# Nanobody design against E2 family protein E

The target is E2 family protein E from a Chloroflexota bacterium.

Target sequence: MTMERRLREVELLRQRYSRVEHGSDLDWLMFKDFPLPSGWDRGSTDILVLIPPGYPETPPDNFYVPNGLRLQSNTVPGNFAEGQEVLGASWAQFSYHAETWTPTHDLWNGDTLVTFMTAVERRLREAN

Starting nanobody, numbered sequentially along the chain: QVQLVESGGGLVQAGGSLTLSCVASGRTSSIKEMGWFRQAPGKEREFVAAITKTGMVKNYADSVKGRFTISRDDAKNTVYLQMNSLKPEETAVYYCAAAEYSDARFEPENIDYWGQGTQVTVSS

Modelled complex:
């Protein structure tokens, strides 16, 4: 069941991240107070991820942070656009598209929301 | 291949409203984002609004925020643009656009499919 898989994946995410919230339909995740590496204008941020209807066959696409996030130099990050209406509120989008996406029926051998968040962490480490 | 067909254009007085529709047909499963551009005589095409396939993300040009609303009906493969409080400077040909990748830069060079356009004329 797609819902059962999503719930199990939230449990895995909560083992890795301290504050994970989600919608009642499990069509979005919110990572509260997500730590940012050196190079950003703040020590943490919220991150919003949308879970598409075809998940896991369709990966998440892009991720979102509050408007106003900047590099420590006070410049705008790359692949970043503010003022996106997401779930009825305004967010900034980081453009990210999975180059490969190979989910499996189990949660250990293929791509999952955990591997997607690993890619998000990698993007943010580049602080550009 | 995807075909986009616009409808709903016409003549309206300033302060009036129009609803544009865009029906997508063909191999639409690859479409991630649809939206609208417009082009006035002698100007470049400019972004108006976009909506993702799921409808969860919408974006608007600053000049139309609060007056225009983009929406979609997935069962009909149709995207709508509700235009309220129209201004004479919004006279233009309005083009439906579709892209196979979602990108914060819904810009002409990133568009995979264009409609033929529908004329909107706003009289003062």
């Amino acid at each position: 069941m797609t819902m059962e898989r999503r719930l199990r994946e939230v449990e895995l995410l909560r083992q890795r991240y301290s504050r994970v919230e989600h919608g009642s339909d499990l069509d979005w995740l919110m990572f509260k107070d997500f730590p940012l590496p050196s190079g950003w204008d703040r020590g943490s941020t919220d991150i919003l991820v949308l879970i598409p209807p075809g998940y896991p066959e369709t990966p998440p696409d892009n991720f979102y942070v509050p408007n106003g996030l900047r590099l420590q130099s006070n410049t705008v990050p790359g692949n970043f656009a503010e003022g996106q209406e997401v779930l009825g509120a305004s967010w900034a989008q980081f453009s990210y598209h999975a180059e490969t996406w190979t989910p499996t029926h189990d949660l250990w051998n293929g791509d999952t929301l955990v591997t997607f968040m690993t890619a998000v962490e990698r993007r943010l480490r580049e602080a550009n | 291949q995807v075909q986009l067909v616009e409808s709903g254009g016409g003549l309206v007085q300033a302060g009036g409203s129009l609803t544009l529709s865009c029906v997508a047909s063909g191999r639409t499963s690859s479409i991630k984002e649809m939206g609208w551009f417009r082009q006035a005589p002698g100007k470049e095409r400019e972004f108006v609004a976009a909506i993702t396939k799921t409808g969860m993300v919408k974006n608007y040009a600053d000049s139309v925020k609060g007056r225009f609303t983009i929406s979609r009906d997935d069962a009909k493969n149709t995207v709508y643009l509700q235009m309220n409080s129209l201004k004479p400077e919004e006279t233009a040909v309005y083009y439906c656009a579709a892209a196979e990748y979602s990108d914060a830069r819904f810009e002409p060079e990133n568009i995979d499919y264009w409609g033929q356009g529908t004329q909107v004329t706003v009289s003062s």

All structures here are computed, so every effect on binding is a prediction and not a measurement.

## CDR3 near H97 and the neighbouring loops

Step 1 makes Y101→K + E107→L, both in CDR3, and comes out ahead in the prediction. Neither original residue has a steady contact. K101 now grazes the target's H97, while L107 stays out of contact. Elsewhere, binder V57 settles against target Y64, and binder A104 against target Q84 and Q93. The gain may reflect better seating of both loops, though neither edit can be credited alone. Both are kept.

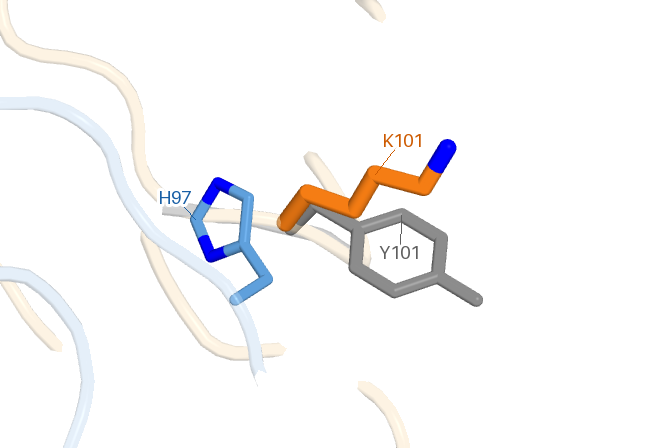
Y101→K beside target H97, with the old side chain in gray, the new one in orange and target residues in blue. Only one of the repeated predictions is pictured each time, with dashes for its possible hydrogen bonds; the text follows the consensus of the predictions, so the two can differ.

Step 2, S29→F + K58→R + K101→R, comes out far behind in the prediction, with no reliable bound arrangement. S29 in CDR1 has no steady contact, and K101 only brushes target H97. K58 in CDR2 lies against target E85, and their backbones share a hydrogen bond. Arginine keeps the charge but has a broader tip that may fit poorly, although any of the edits could be responsible.

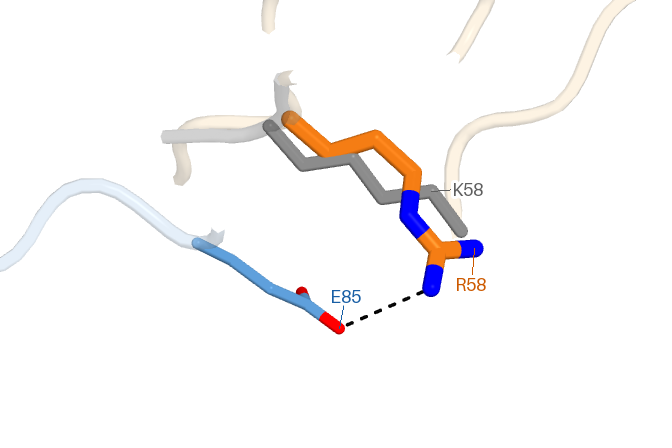
K58→R beside target E85.

With S102→A in CDR3, step 3 comes out level in the prediction. Serine hydrogen-bonds to target N62 and, through its backbone, to target H97. Alanine loses the H97 bond but reaches N62 with its own backbone, so the hydroxyl appears dispensable. The best design so far keeps serine.

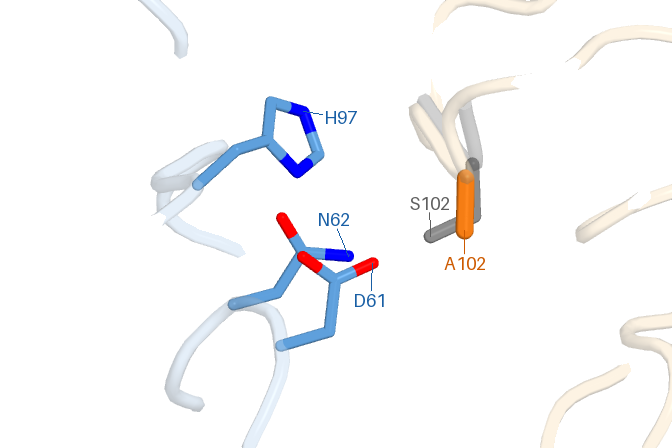
S102→A among target D61, N62 and H97.

Step 4 tests K53→W in CDR2 and lands far behind in the prediction. The lysine has no steady target contact, yet the tryptophan variant has no dependable placement. Lost contacts cannot explain this. A large, rigid ring may crowd the nearby target loop or distort CDR2.

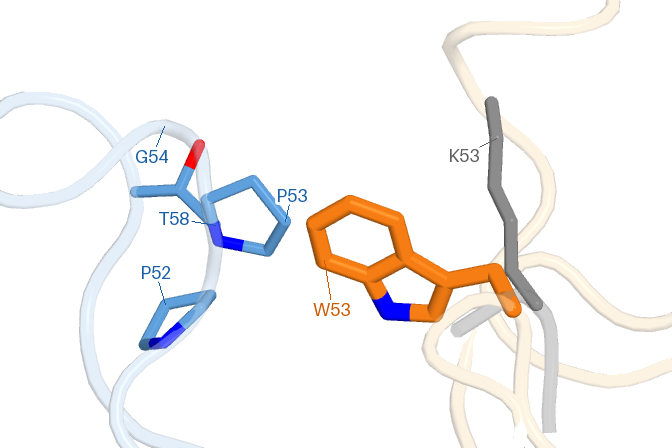
K53→W near target P52, P53, G54 and T58.

## CDR2 facing D27 and Y64, and the start of CDR3

Step 5 combines M34→V + M56→R + S102→A, and the prediction puts it ahead. Position 34 in CDR1 has no steady contact with either side chain. In CDR2, M56 rests on target D27 and L50 and shares a backbone hydrogen bond with target L87. R56 keeps that bond, lies against L50 and L87, and adds hydrogen bonds to the backbones of target D27 and I51. Arginine suits such a site because its stem can cover leucines while its tip donates to backbone carbonyls.

A102 again bonds to target N62, and binder D103 and R105 gain hydrogen bonds to target S95 and N79, respectively. Since S102→A alone changed little, R56 is a plausible source of the gain, but it is not isolated. All three edits carry forward.

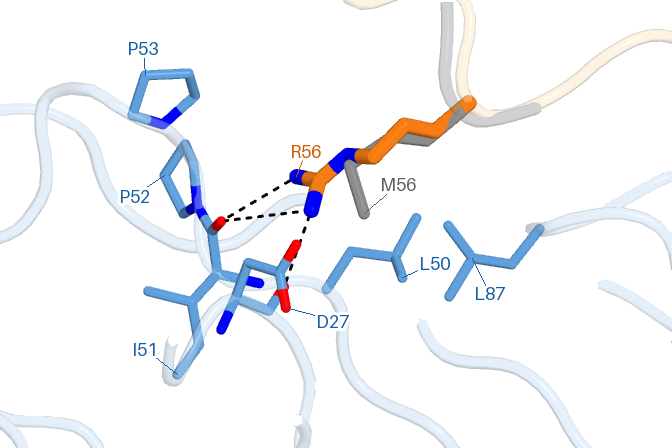
M56→R among target D27, L50, I51, P52, P53 and L87.

In step 6, E100→R in CDR3 comes out ahead in the prediction and is kept. Neither side chain makes a steady target contact, and binder R56 even loses its contacts with target L87, so the contacts do not explain the gain. Reversing the charge might suit this acidic target, or might change the shape of the loop.

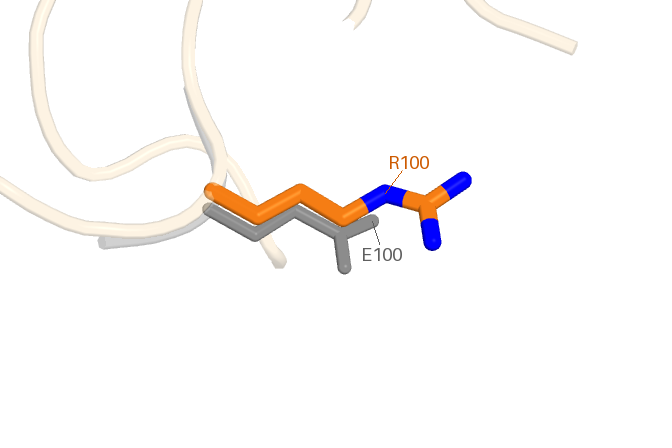
E100→R, with no target residue close enough to be drawn.

V57→M, step 7, falls far behind in the prediction. This CDR2 valine nestles against target Y64 and V86, and with methionine the model finds no convincing complex. Both side chains are hydrophobic, which suggests that the compact, branched shape of valine matters too.

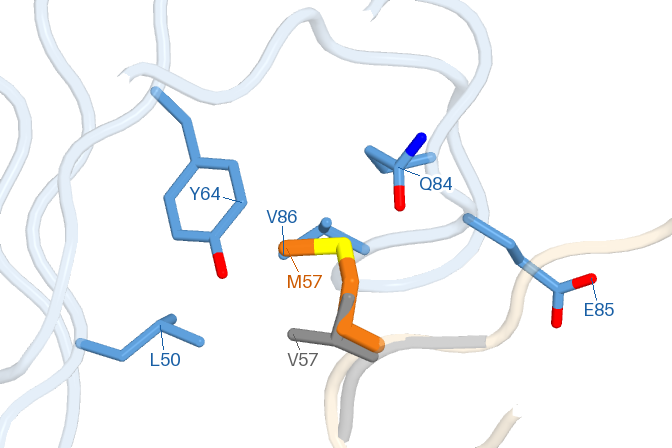
V57→M laid onto the earlier design's pose, with target L50, Y64, Q84, E85 and V86.

Step 8 makes R56→K and comes out far behind in the prediction. Lysine forms a salt bridge with target D27, but gives up arginine's hydrogen bonds to the D27 and I51 backbones and its contact with target L50. Positive charge alone is apparently insufficient. The flat guanidinium group of arginine can span separate acceptors more readily than a single amine can.

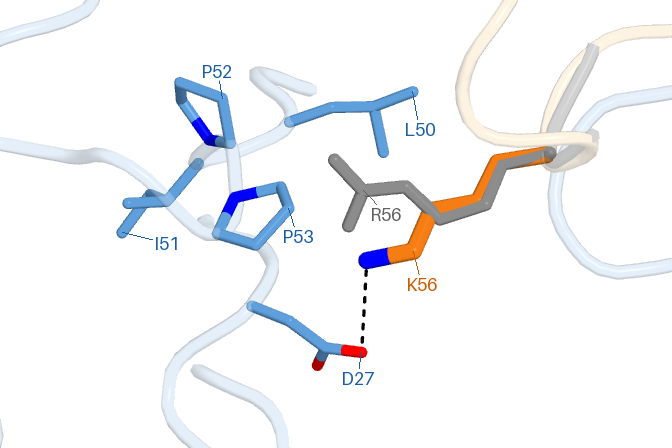
R56→K among target D27, L50, I51, P52 and P53.

## CDR3 along Q93 and S95

For step 9, K58→H + A104→H, the prediction places the design far behind and offers no trustworthy pose. Both edits alter contact residues: K58 pairs with target E85, while A104 sits against target Q84 and Q93 and bonds to Q93 through its backbone. A ring may be too bulky in place of alanine, or a poor substitute for the flexible lysine. This step cannot separate the two.

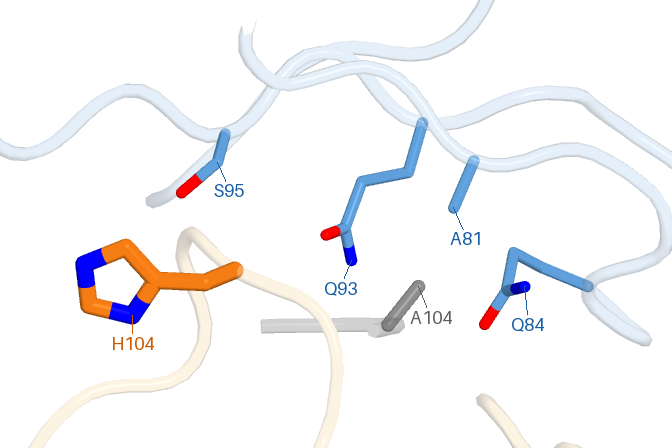
A104→H laid onto the earlier design's pose, with target A81, Q84, Q93 and S95.

Step 10, D103→T, also comes out far behind in the prediction. Aspartate makes only light contact with target Q93 and S95 at this stage, yet threonine leaves the binder without a well-defined position. Such faint contacts explain little. The short carboxylate may help hold CDR3 in shape.

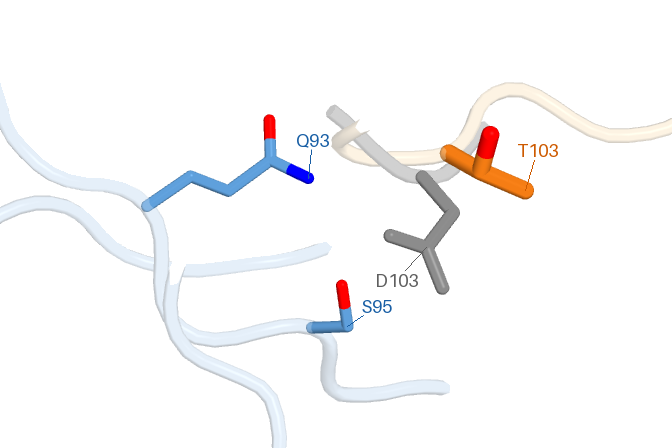
D103→T near target Q93 and S95.

Step 11 pairs T54→D in CDR2 with R105→V in CDR3 and moves ahead in the prediction. Position 54 just brushes target P53 before and after. V105 gives up arginine's hydrogen bond to target N79 and only grazes target A81.

The larger changes are next door. Binder A102 gains a backbone hydrogen bond to target Q93, D103 bonds to target H97, and the backbone of A104 switches from Q93 to target S95. CDR3 seems to settle into a better bonding pattern, though which edit causes this is unresolved. Both enter the best design so far.

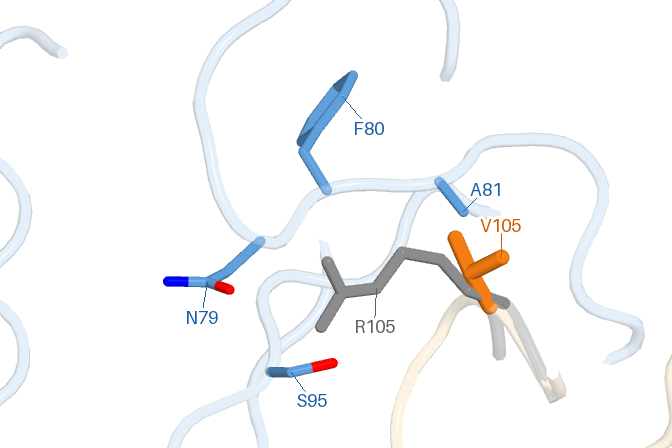
R105→V near target N79, F80, A81 and S95.

K101→Y + D103→Q, in step 12, comes out far behind in the prediction. K101 lies against target H97, whereas tyrosine has no steady contact. D103 rests on target S95 and bonds to H97, whereas glutamine only skims target D61, Q93 and H97. Binder A102 also loses both backbone bonds, and A104 leaves target A81. A new salt bridge between binder K58 and target E85 evidently does not make up for the loosened CDR3.

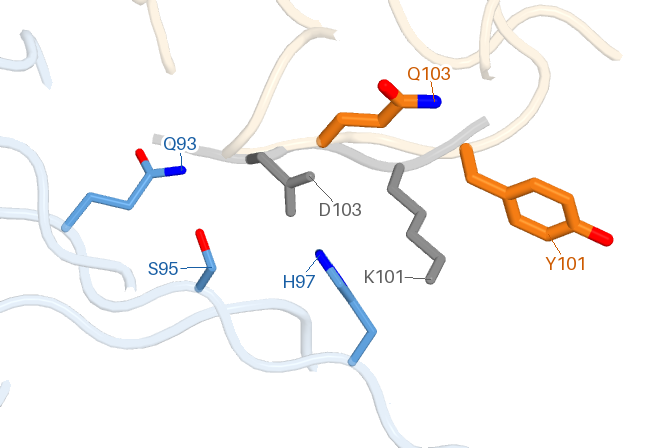
D103→Q and K101→Y with target Q93, S95 and H97.

## The strand contacts and the surrounding loops

Step 13 tries V57→N, which ends up far behind in the prediction, without a credible bound pose. Asparagine is close to valine in size, but its polar amide is a poor partner for the ring of target Y64 and the methyl groups of target V86. Taken with the methionine result, this suggests that both shape and hydrophobicity count.

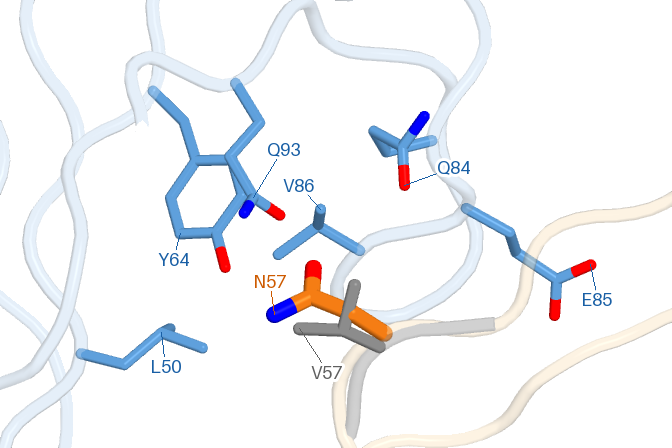
V57→N laid onto the earlier design's pose, with target L50, Y64, Q84, E85, V86 and Q93.

In step 14, A102→I + D103→E + A104→M comes out far behind in the prediction. I102 trades backbone bonds to target N62 and Q93 for one to target H97. E103 keeps the charge but makes only glancing contact with Q93 and H97. M104 spreads over target N79, F80 and A81, losing the Q93 contact and the backbone bond to target S95. Binder V57 also leaves target Y64, and K101 leaves H97. Together, the larger side chains probably push the loop out of its close fit.

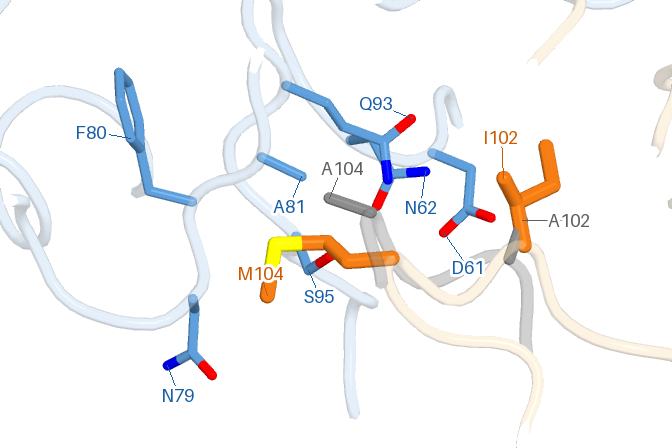
A104→M and A102→I with target D61, N62, N79, F80, A81, Q93 and S95.

The prediction puts step 15, R56→V + D103→I, far behind, and no reliable complex emerges. Valine cannot reproduce arginine's bonds to the target's D27 and I51 backbones, and is much shorter for reaching L50 and L87. Isoleucine cannot accept aspartate's hydrogen bond from target H97. Single edits at both positions have already been costly, so either could suffice.

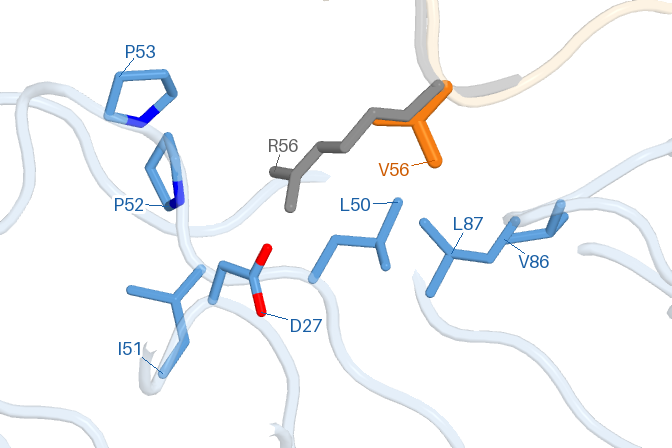
R56→V laid onto the earlier design's pose, with target D27, L50, I51, P52, P53, V86 and L87.

Step 16 makes V57→I + K58→R + K101→R and trails far behind in the prediction, again with no settled pose. The edits look conservative, but each enlarges a contact residue: V57 against target Y64 and V86, K58 against E85, and K101 against H97. The same two arginines appear in step 2, so isoleucine cannot be singled out.

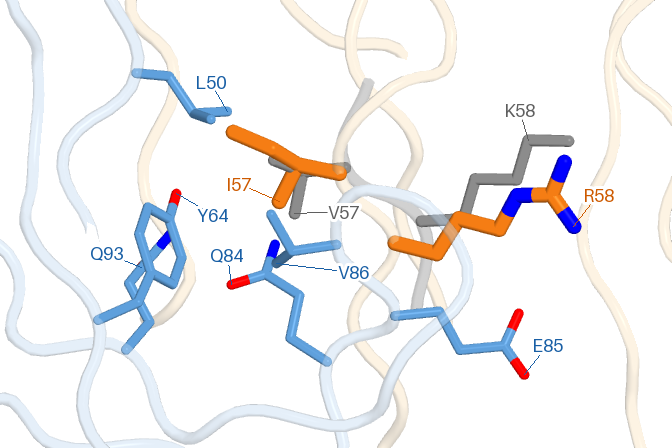
V57→I and K58→R with target L50, Y64, Q84, E85, V86 and Q93.

With E33→K + N110→D, step 17 comes out ahead in the prediction, and both edits are kept. E33 in CDR1 has no steady contact, and lysine just reaches target Q84. Position 110 in CDR3 stays out of contact. So small a change in contacts does not account for the gain, which may come from charge distribution or loop stability.

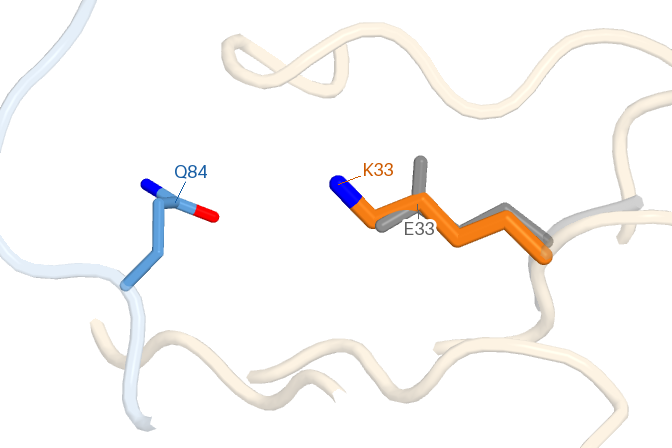
E33→K near target Q84.

## What the target wants from a binder

The design from step 17 is the best overall. It comes out far ahead of the start in the prediction, with a confidently modelled interface.

Its sequence: QVQLVESGGGLVQAGGSLTLSCVASGRTSSIKKVGWFRQAPGKEREFVAAITKDGRVKNYADSVKGRFTISRDDAKNTVYLQMNSLKPEETAVYYCAAARKADAVFLPEDIDYWGQGTQVTVSS

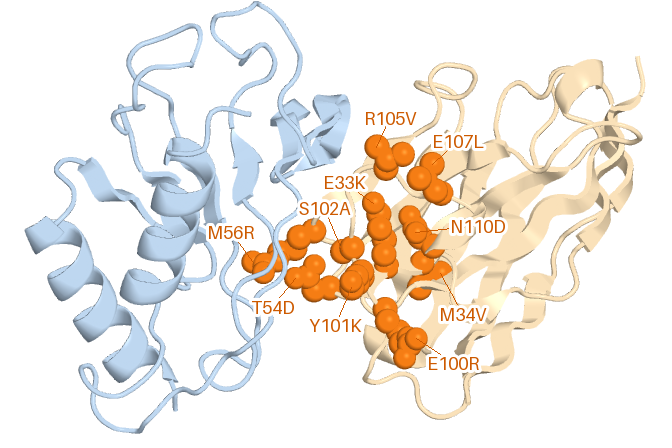
The whole final complex, with the target in pale blue, the binder in pale orange and side chains that differ from the start as orange spheres.

In CDR2, the predictions favor arginine at 56, bonding to the target's D27 and I51 backbones while covering L50. They favor compact, hydrophobic valine at 57 against target Y64 and V86. Binder K58 pairs its backbone with target E85, and the unvaried N59 rests on target Q84.

In CDR3, they favor K101 against target H97, followed by short side chains. Alanine at 102 bonds through its backbone to target N62 and Q93, although serine did about as well when compared. Aspartate at 103 meets target S95 and H97, and alanine at 104 fits against target A81 and Q93 while its backbone bonds to S95.

The predictions argue against lysine at 56, methionine or asparagine at 57, threonine at 103 and tryptophan at 53. Enlarging 102 to 104 together, or replacing K58, also fares badly, though only combined edits test these. Positions with little or no contact, such as 100, remain worth varying while the close-fitting core is preserved.